# A nanobody at the sheet edge of ketopantoate hydroxymethyltransferase

The starting design is a 125-residue nanobody that rests its CDR2 and CDR3 loops against ketopantoate hydroxymethyltransferase from Paenibacillaceae, or possibly one domain of it. All structures and outcomes here are computer predictions, and none has been checked by experiment.

Target: MIESTLLKELATHVNTRIAKVVLNKTYVITEFTVKQVSKSVVNLEYMIPLGSVDSVSLIELRAADGTVLTSNDVYIPLTSDTIIKQPITVKEVA

Starting nanobody: DVQLVESGGGLVQPGGSLRLSCAASGRSISTYVIGWFRQAPGKAREFVVAIDPDGDTFDAVSLEGRFTISRDNAKNTVYLQINSLRPEDTAVYYCASLDSRKQYNLSNEKLYKYWGQGTLVTVSS

Predicted complex (target, then binder):
Amino acid sequence: MIESTLLKELATHVNTRIAKVVLNKTYVITEFTVKQVSKSVVNLEYMIPLGSVDSVSLIELRAADGTVLTSNDVYIPLTSDTIIKQPITVKEVA
Amino acid sequence: DVQLVESGGGLVQPGGSLRLSCAASGRSISTYVIGWFRQAPGKAREFVVAIDPDGDTFDAVSLEGRFTISRDNAKNTVYLQINSLRPEDTAVYYCASLDSRKQYNLSNEKLYKYWGQGTLVTVSS
Repeated sequence: MIESTLLKELATHVNTRIAKVVLNKTYVITEFTVKQVSKSVVNLEYMIPLGSVDSVSLIELRAADGTVLTSNDVYIPLTSDTIIKQPITVKEVA
Repeated sequence: DVQLVESGGGLVQPGGSLRLSCAASGRSISTYVIGWFRQAPGKAREFVVAIDPDGDTFDAVSLEGRFTISRDNAKNTVYLQINSLRPEDTAVYYCASLDSRKQYNLSNEKLYKYWGQGTLVTVSS
């Protein structure tokens, strides 16, 4: 079993690598309102303003150099300023 | 403050490749987002691809990865490699510059402050 101390260290590394959010390949968000690690969870929050895109169909978390770290197909129609809360849990599987 | 000049357009056959250049002067491009747009006859100008100061690239979803952008800061030049050319790629191609921000839509041409004059790419057999 991976000890919780190491899982937290891995989550901290993931948090350090995440530099930006890219929506639909072309909308870039470089500021997070929350970006922190608690236990083995990376807690991310960011704002998608009304008018930025009509709907969100793809959310990528990227490193500064453009390496895609996470990629999620979604459907989020924007009818107001929207806060996205995105926890990333680092865990051992089976 | 920055002048952009595109070059490398011309007549190519379908399935061929072409490399466009965007040479900048007046200021270093090392701190700018540089984007490529294109305008086919009778169509609105559309976003193609962009590169940011860190080297991250952003493409229009509809282009299927056929367009590759690169940056040479020493030459103050950005390149656009276009592969597997199709007749629908026929357009005037423009490069443009954008200051980095906390949030921005790279496909929104209104955000780009400086524009080149364009270079024509024609794809026909």

Numbering runs sequentially along each chain, without an antibody scheme. In CDR3, binder residues Lys102, Tyr104 and Leu106 form backbone hydrogen bonds with target Thr30, Val28 and Thr26, much like an added β-strand. In CDR2, binder Asp52 and Asp56 face a basic patch formed by target Lys20 and Arg62, while binder Phe58 lies on neighbouring side chains. The framework adds Phe47 against target Thr26 and Val61 against target Lys25.

Each trial makes replacements in the current lead, initially this design, and is judged against it.

## CDR2 and the basic patch

Trial 1 combines Phe58→Leu and Ser107→Arg. The phenylalanine packs against target Val22, Val28 and Arg62, while the serine only grazes target Thr26. The variant is a far poorer predicted binder and cannot be placed on the target with confidence. Leucine may cover too little of the ring's footprint, or arginine may crowd the interface; the pair does not separate these possibilities.

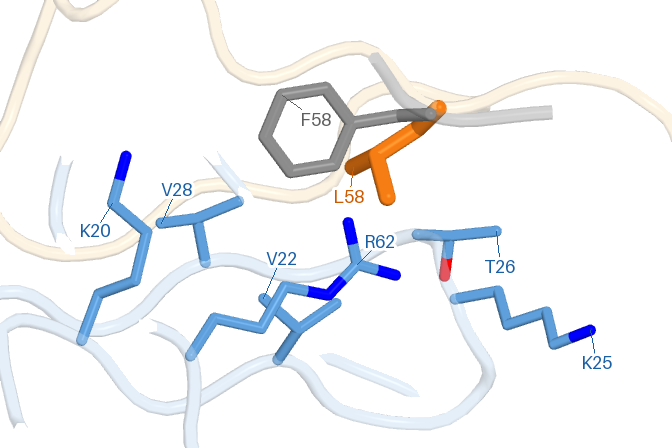
Phe58→Leu near target Val22, Val28 and Arg62, with the old side chain in gray, the new one in orange and target residues in blue. Throughout, dashed lines are the polar contacts of just the one model drawn; the text counts only contacts that most of the models share.

Trial 2 makes Asp56→Ser, removing a carboxylate that forms salt bridges with target Lys20 and Arg62 and lies against Gly66. It comes out behind in the prediction. Serine hydrogen-bonds to the backbone of target Gly66, and binder Asp54 picks up a salt bridge with Lys20. A hydroxyl may suit this spot poorly, though the contacts alone do not establish why.

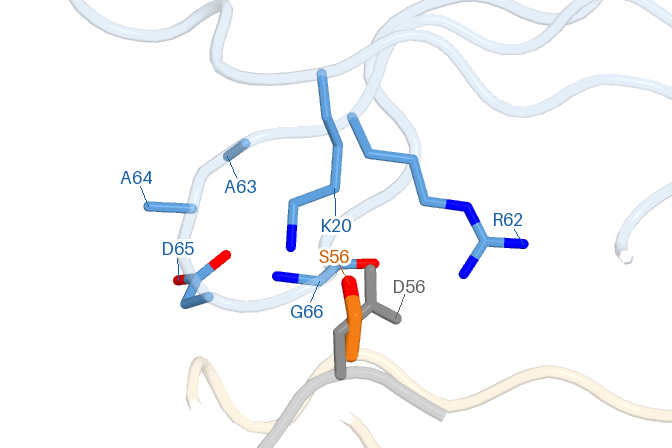
Asp56→Ser beside target Lys20, Arg62 and Gly66.

Trial 3 pairs Asp56→Asn, at that same doubly bridged position, with Tyr104→Trp. The tyrosine both pairs with the backbone of target Val28 and packs against it. This design falls far behind in the prediction, with no reliable pose. The amide may be a poor match for the basic patch, or tryptophan may be too large for the strand pairing.

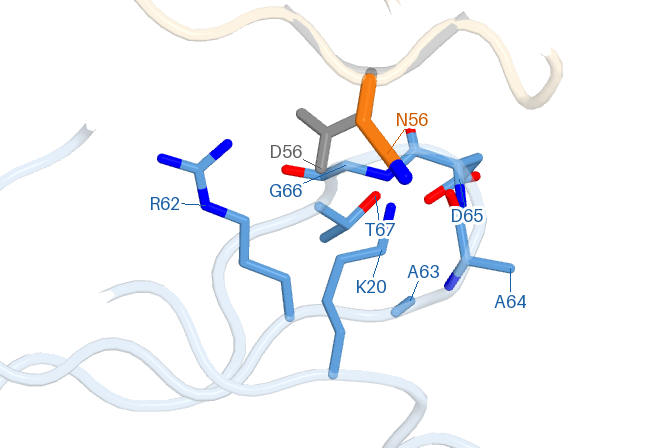
Asp56→Asn near target Lys20, Arg62 and Gly66, with the variant laid onto the earlier design's pose.

Trial 4 makes Asp56→Ala, again removing the carboxylate from target Lys20 and Arg62. The result is a far better predicted binder and becomes the current lead. Alanine only brushes target Lys20 and the Ala64–Gly66 loop, while binder Asp54 gains the Lys20 salt bridge and Phe58 now packs against that lysine too.

The serine variant also gained the Asp54 bridge, so that cannot be the whole explanation. More likely, a small nonpolar group lets CDR2 settle without the cost of stripping water from a polar side chain. A salt bridge does not always repay that cost.

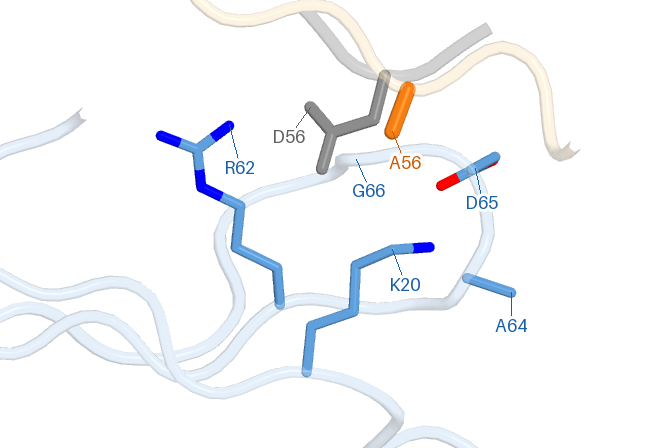
Asp56→Ala beside target Lys20, Arg62 and the Ala64–Gly66 loop.

## CDR3 along the target strand

Trial 5 introduces Lys102→Leu and Gln103→Arg. Besides bonding to target Thr30, the lysine packs against Glu31 and forms a salt bridge with it. The glutamine hydrogen-bonds to target Tyr27 and packs against Tyr27, Ile29 and Pro49. Together they give a poorer predicted binder.

Leucine keeps the Thr30 bonds and Glu31 packing. Arginine keeps its position's packing, loses the Tyr27 hydrogen bond, takes over the Glu31 salt bridge and bonds to the backbone of target Met47. One possible cost is a greasy leucine beside a charged residue.

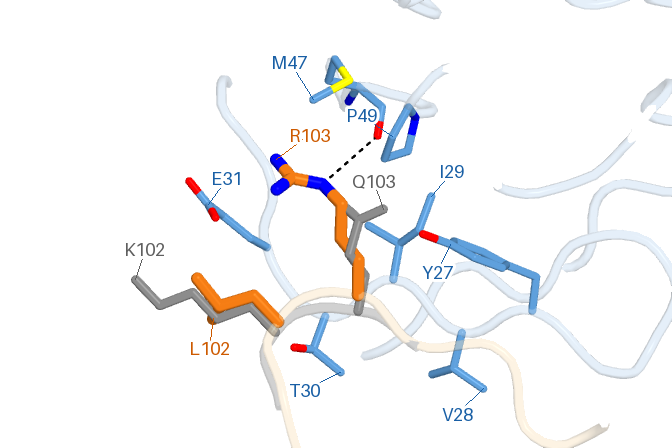
Gln103→Arg and Lys102→Leu near target Tyr27, Ile29, Thr30, Glu31 and Pro49.

Trial 6 takes Gln103→Arg, at the same Tyr27, Ile29 and Pro49 surface of the target, with Lys110→Ser, where the lysine has no lasting target contact. The prediction is about level, so the lead stays. Arginine again reaches target Glu31 and Met47, while Ser110 makes no steady contact. Arginine thus seems tolerated, which points to leucine as the likelier problem in trial 5.

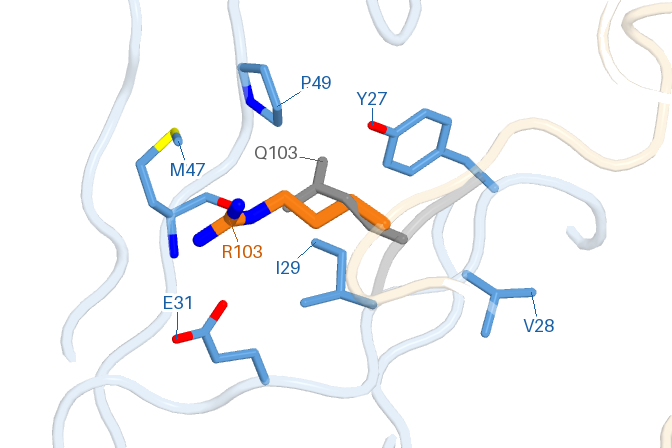
Gln103→Arg among target Tyr27, Ile29, Glu31, Met47 and Pro49.

Trial 7 makes Asn108→Asp, at a position with no steady hold on the target. Predicted binding is essentially unchanged. Aspartate also stays clear, so its charge probably has little to act on.

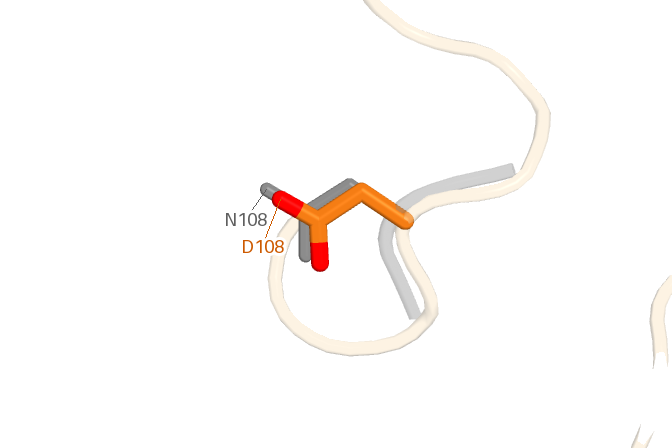
Asn108→Asp, with no target residue close enough to be drawn.

## The Lys20 and Thr26–Val28 contacts

Trial 8 combines Asp52→Asn with Leu106→Phe. The aspartate forms a salt bridge with target Lys20; the leucine pairs with the backbone of target Thr26 and packs against Thr26 and Val28. The variant comes out far behind in the prediction and has no dependable pose. Either the lost charge or a rigid ring in leucine's place could be responsible.

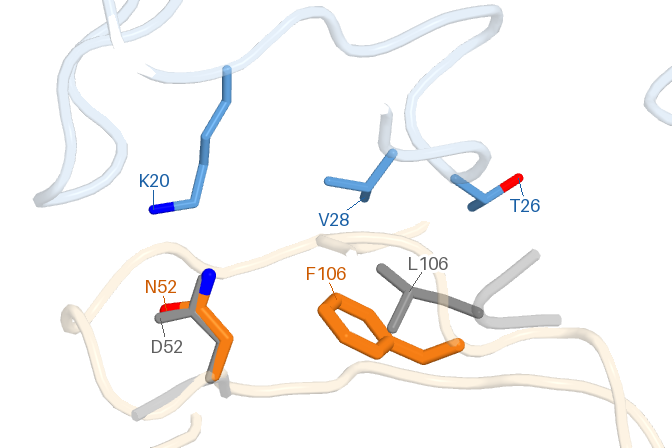
Leu106→Phe and Asp52→Asn near target Thr26, Val28 and Lys20, with the variant laid onto the earlier design's pose.

Trial 9 makes Asp54→Pro and Leu106→Met. Asp54 bridges to target Lys20 and lies against Ala64, while Leu106 occupies the Thr26–Val28 surface. This is a much poorer predicted binder. Methionine retains leucine's contacts and proline still meets Ala64, but the Asp54 salt bridge and the packing of binder Phe58 on Lys20 disappear. CDR2 may sit less well, or flexible methionine may fit less snugly than branched leucine.

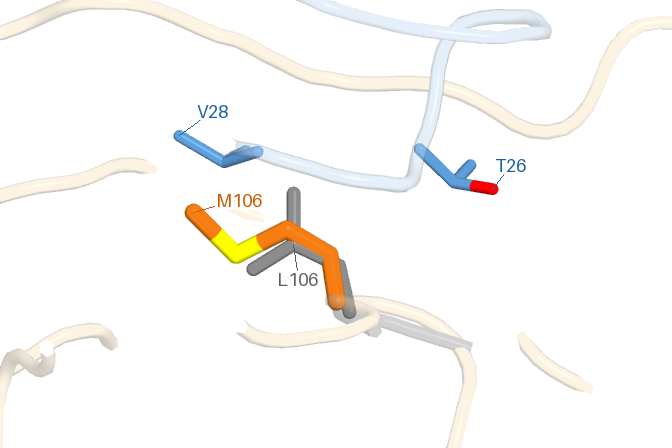
Leu106→Met against target Thr26 and Val28.

Trial 10 pairs Asp52→Ser, at the salt bridge to target Lys20, with Asn105→Asp, where asparagine packs against target Tyr27. In the prediction it lands far behind. Serine scarcely reaches Lys20, binder Asp54 loses target Ala64, and Asp105 still lies on Tyr27. Both variants lacking Asp52 fare badly, suggesting that its charge matters, although each carries a second replacement.

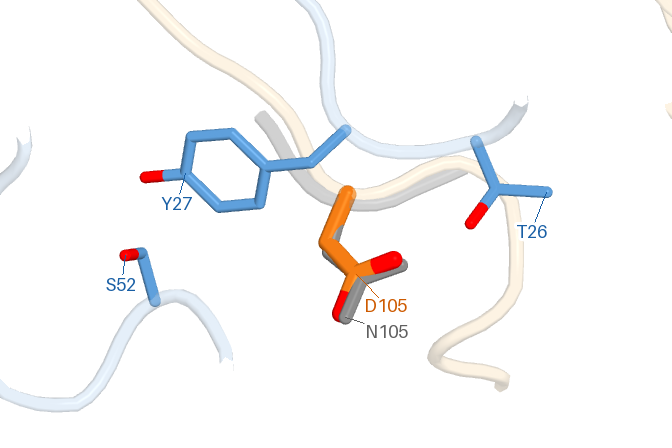
Asn105→Asp near target Thr26, Tyr27 and Ser52.

Trial 11 makes Asn105→Arg alone, at that same contact with target Tyr27. It comes out roughly even with the lead in the prediction. Arginine keeps the packing and adds hydrogen bonds to the backbone of target Gly51 and Ser52. However, binder Phe47 loses target Thr26 and binder Phe58 loses target Val22, so gains and losses may cancel.

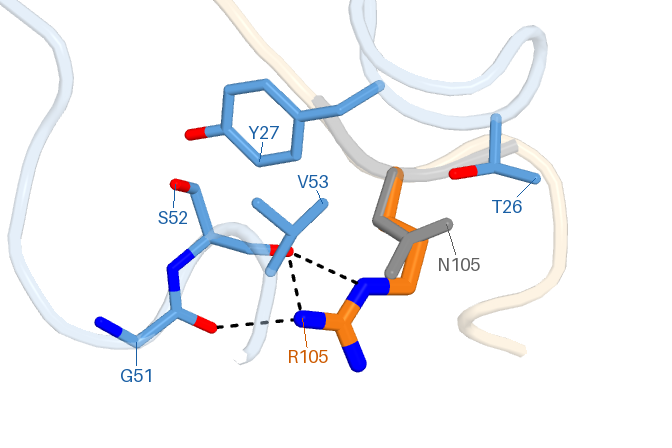
Asn105→Arg near target Tyr27, Gly51 and Ser52.

## CDR1 and the margins of the interface

Trial 12 makes Tyr32→Phe in CDR1, where the tyrosine has no regular contact with the target. The prediction hardly moves. Phenylalanine makes none either, so the hydroxyl appears dispensable.

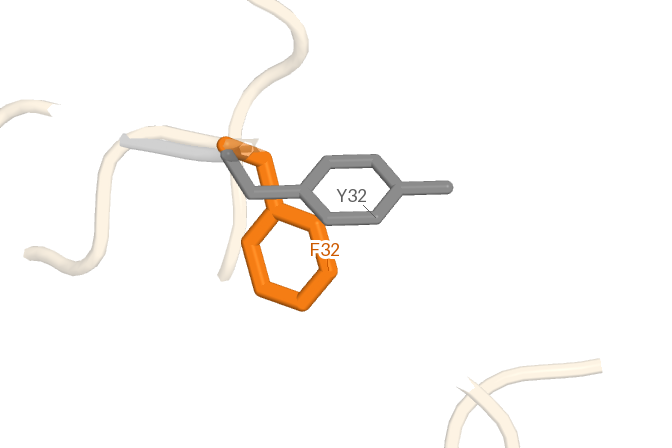
Tyr32→Phe, with no target residue near enough to be drawn.

Trial 13 combines Ala56→Val and Tyr104→Phe. The alanine skims target Lys20 and the Ala64–Gly66 loop, and the tyrosine pairs with and packs against target Val28. The design is a far poorer predicted binder, and no convincing pose emerges. Branched valine may overfill the space at position 56, but the missing tyrosine hydroxyl could matter too.

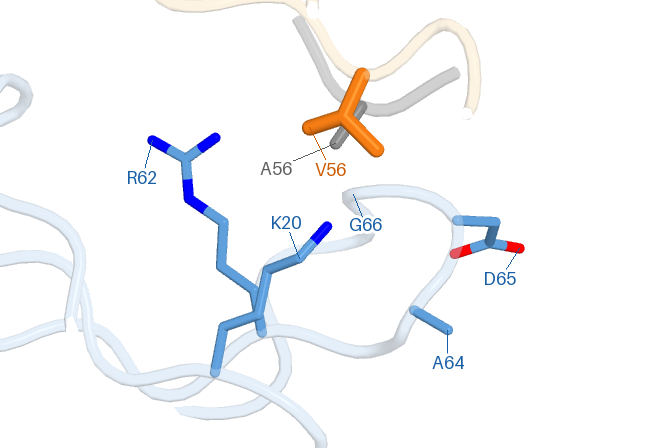
Ala56→Val beside target Lys20, Arg62 and the Ala64–Gly66 loop.

Trial 14 introduces Ser107→Ala and Leu111→Glu. The serine makes only glancing contact with target Thr26, and the leucine has no steady partner on the target. The pair comes out ahead in the prediction, and both replacements enter the current lead. Alanine packs against Thr26, while glutamate stays off the target. A methyl group may suit that threonine better than a hydroxyl does, but Glu111 could also help indirectly through the loop.

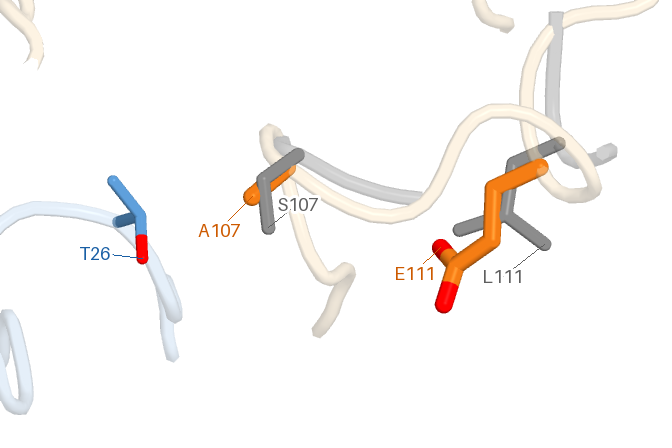
Ser107→Ala and Leu111→Glu, with target Thr26.

## CDR3 beside Thr30 and Glu31

Trial 15 makes Lys102→His, replacing the residue that bonds to target Thr30 and both packs against and bridges to Glu31. It is neither a better nor a poorer predicted binder to any clear degree. Histidine keeps everything but the salt bridge, which therefore seems expendable. If leucine was the trouble in trial 5, its nonpolar character is a likelier cause than its lack of charge.

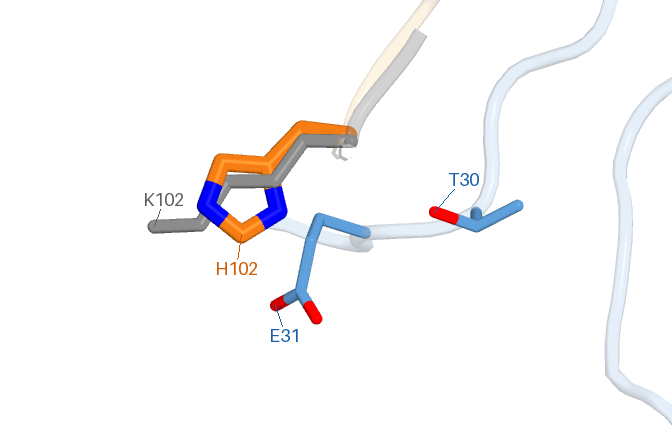
Lys102→His beside target Thr30 and Glu31.

Trial 16 combines Asp54→Pro, at the contact with target Lys20 and Ala64, with Lys102→Arg, at target Thr30 and Glu31. The variant is about level in the prediction and is not kept. Arginine reproduces lysine's contacts, while proline keeps Ala64 and gives up the Lys20 bridge. This tolerance of proline casts suspicion on Met106 in trial 9, although the lead and the accompanying replacement both differ.

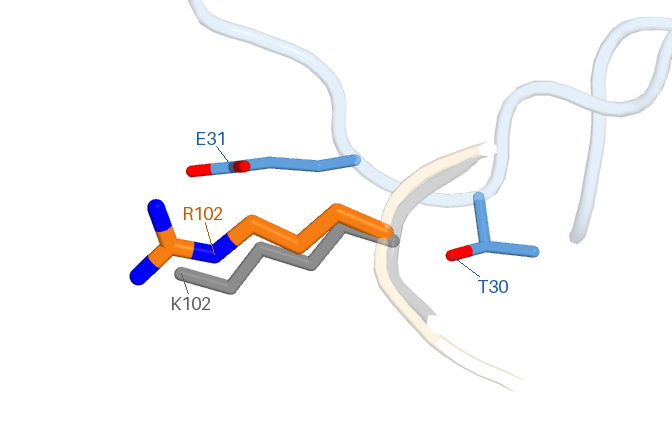
Lys102→Arg beside target Thr30 and Glu31.

Trial 17 makes Ser100→Pro and Gln103→Arg. The serine has no lasting target contact; the glutamine bonds to target Tyr27 and packs against Tyr27, Ile29 and Pro49. This is a better predicted binder, and both replacements are kept. Arginine preserves the packing and exchanges the Tyr27 bond for a Glu31 salt bridge and a bond to the backbone of target Met47. Proline makes no steady contact but may stiffen the loop ahead of the paired strand. Since arginine brought no gain in trial 6, proline or the combination may be responsible.

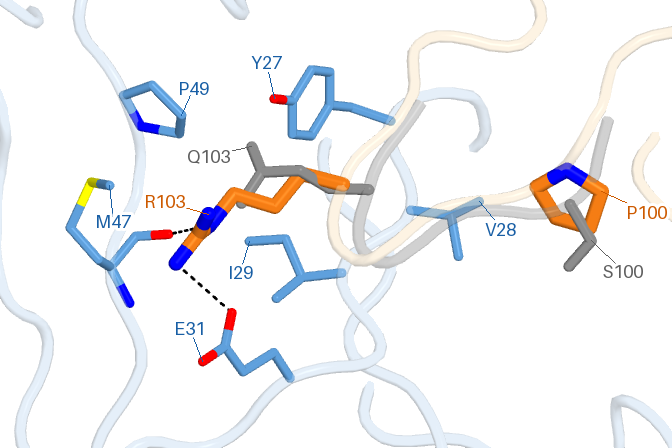
Gln103→Arg and Ser100→Pro, with target Tyr27, Ile29, Glu31, Met47 and Pro49.

## The whole interface

The best design overall is that of trial 17, carrying Asp56→Ala, Ser100→Pro, Gln103→Arg, Ser107→Ala and Leu111→Glu. It is a far better predicted binder than the starting design, and its interface is modelled with confidence.

Final nanobody: DVQLVESGGGLVQPGGSLRLSCAASGRSISTYVIGWFRQAPGKAREFVVAIDPDGATFDAVSLEGRFTISRDNAKNTVYLQINSLRPEDTAVYYCASLDPRKRYNLANEKEYKYWGQGTLVTVSS

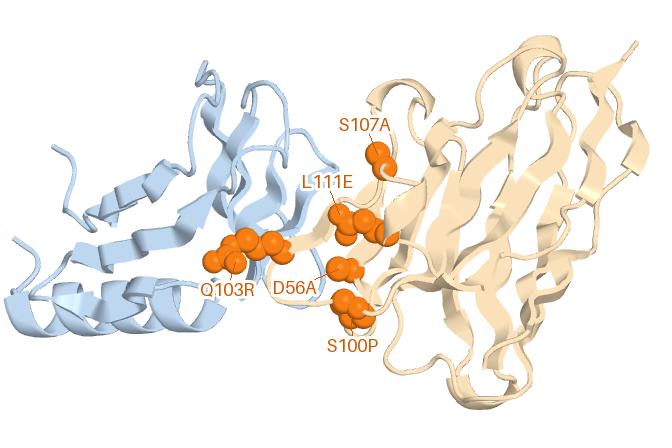
The final complex, with the target in pale blue, the binder in pale orange and side chains that differ from the start as orange spheres.

The predictions favor a CDR3 whose backbone pairs with target Thr26, Val28 and Thr30 through binder positions 106, 104 and 102. Leu106 and Tyr104 supply the packing, and position 102 accepts lysine, arginine or histidine. Arg103 can lie across target Tyr27, Ile29 and Pro49 while reaching Glu31. Pro100, Ala107 and Glu111 belong to favored pairs, though none is isolated.

In CDR2, the clearest predicted preference is for small, nonpolar alanine at binder position 56. Around it, the favored arrangement has Asp52 facing target Lys20 and the Phe58 ring covering target Val22, Val28 and Arg62; the Asp54 salt bridge appears optional.

The predictions argue against serine or aspartate at binder position 56. On the weaker evidence of paired replacements, they also discourage asparagine or valine there, removing the charge at 52, altering Phe58, Tyr104 or Leu106, and placing leucine at 102, aspartate at 105 or arginine at 107.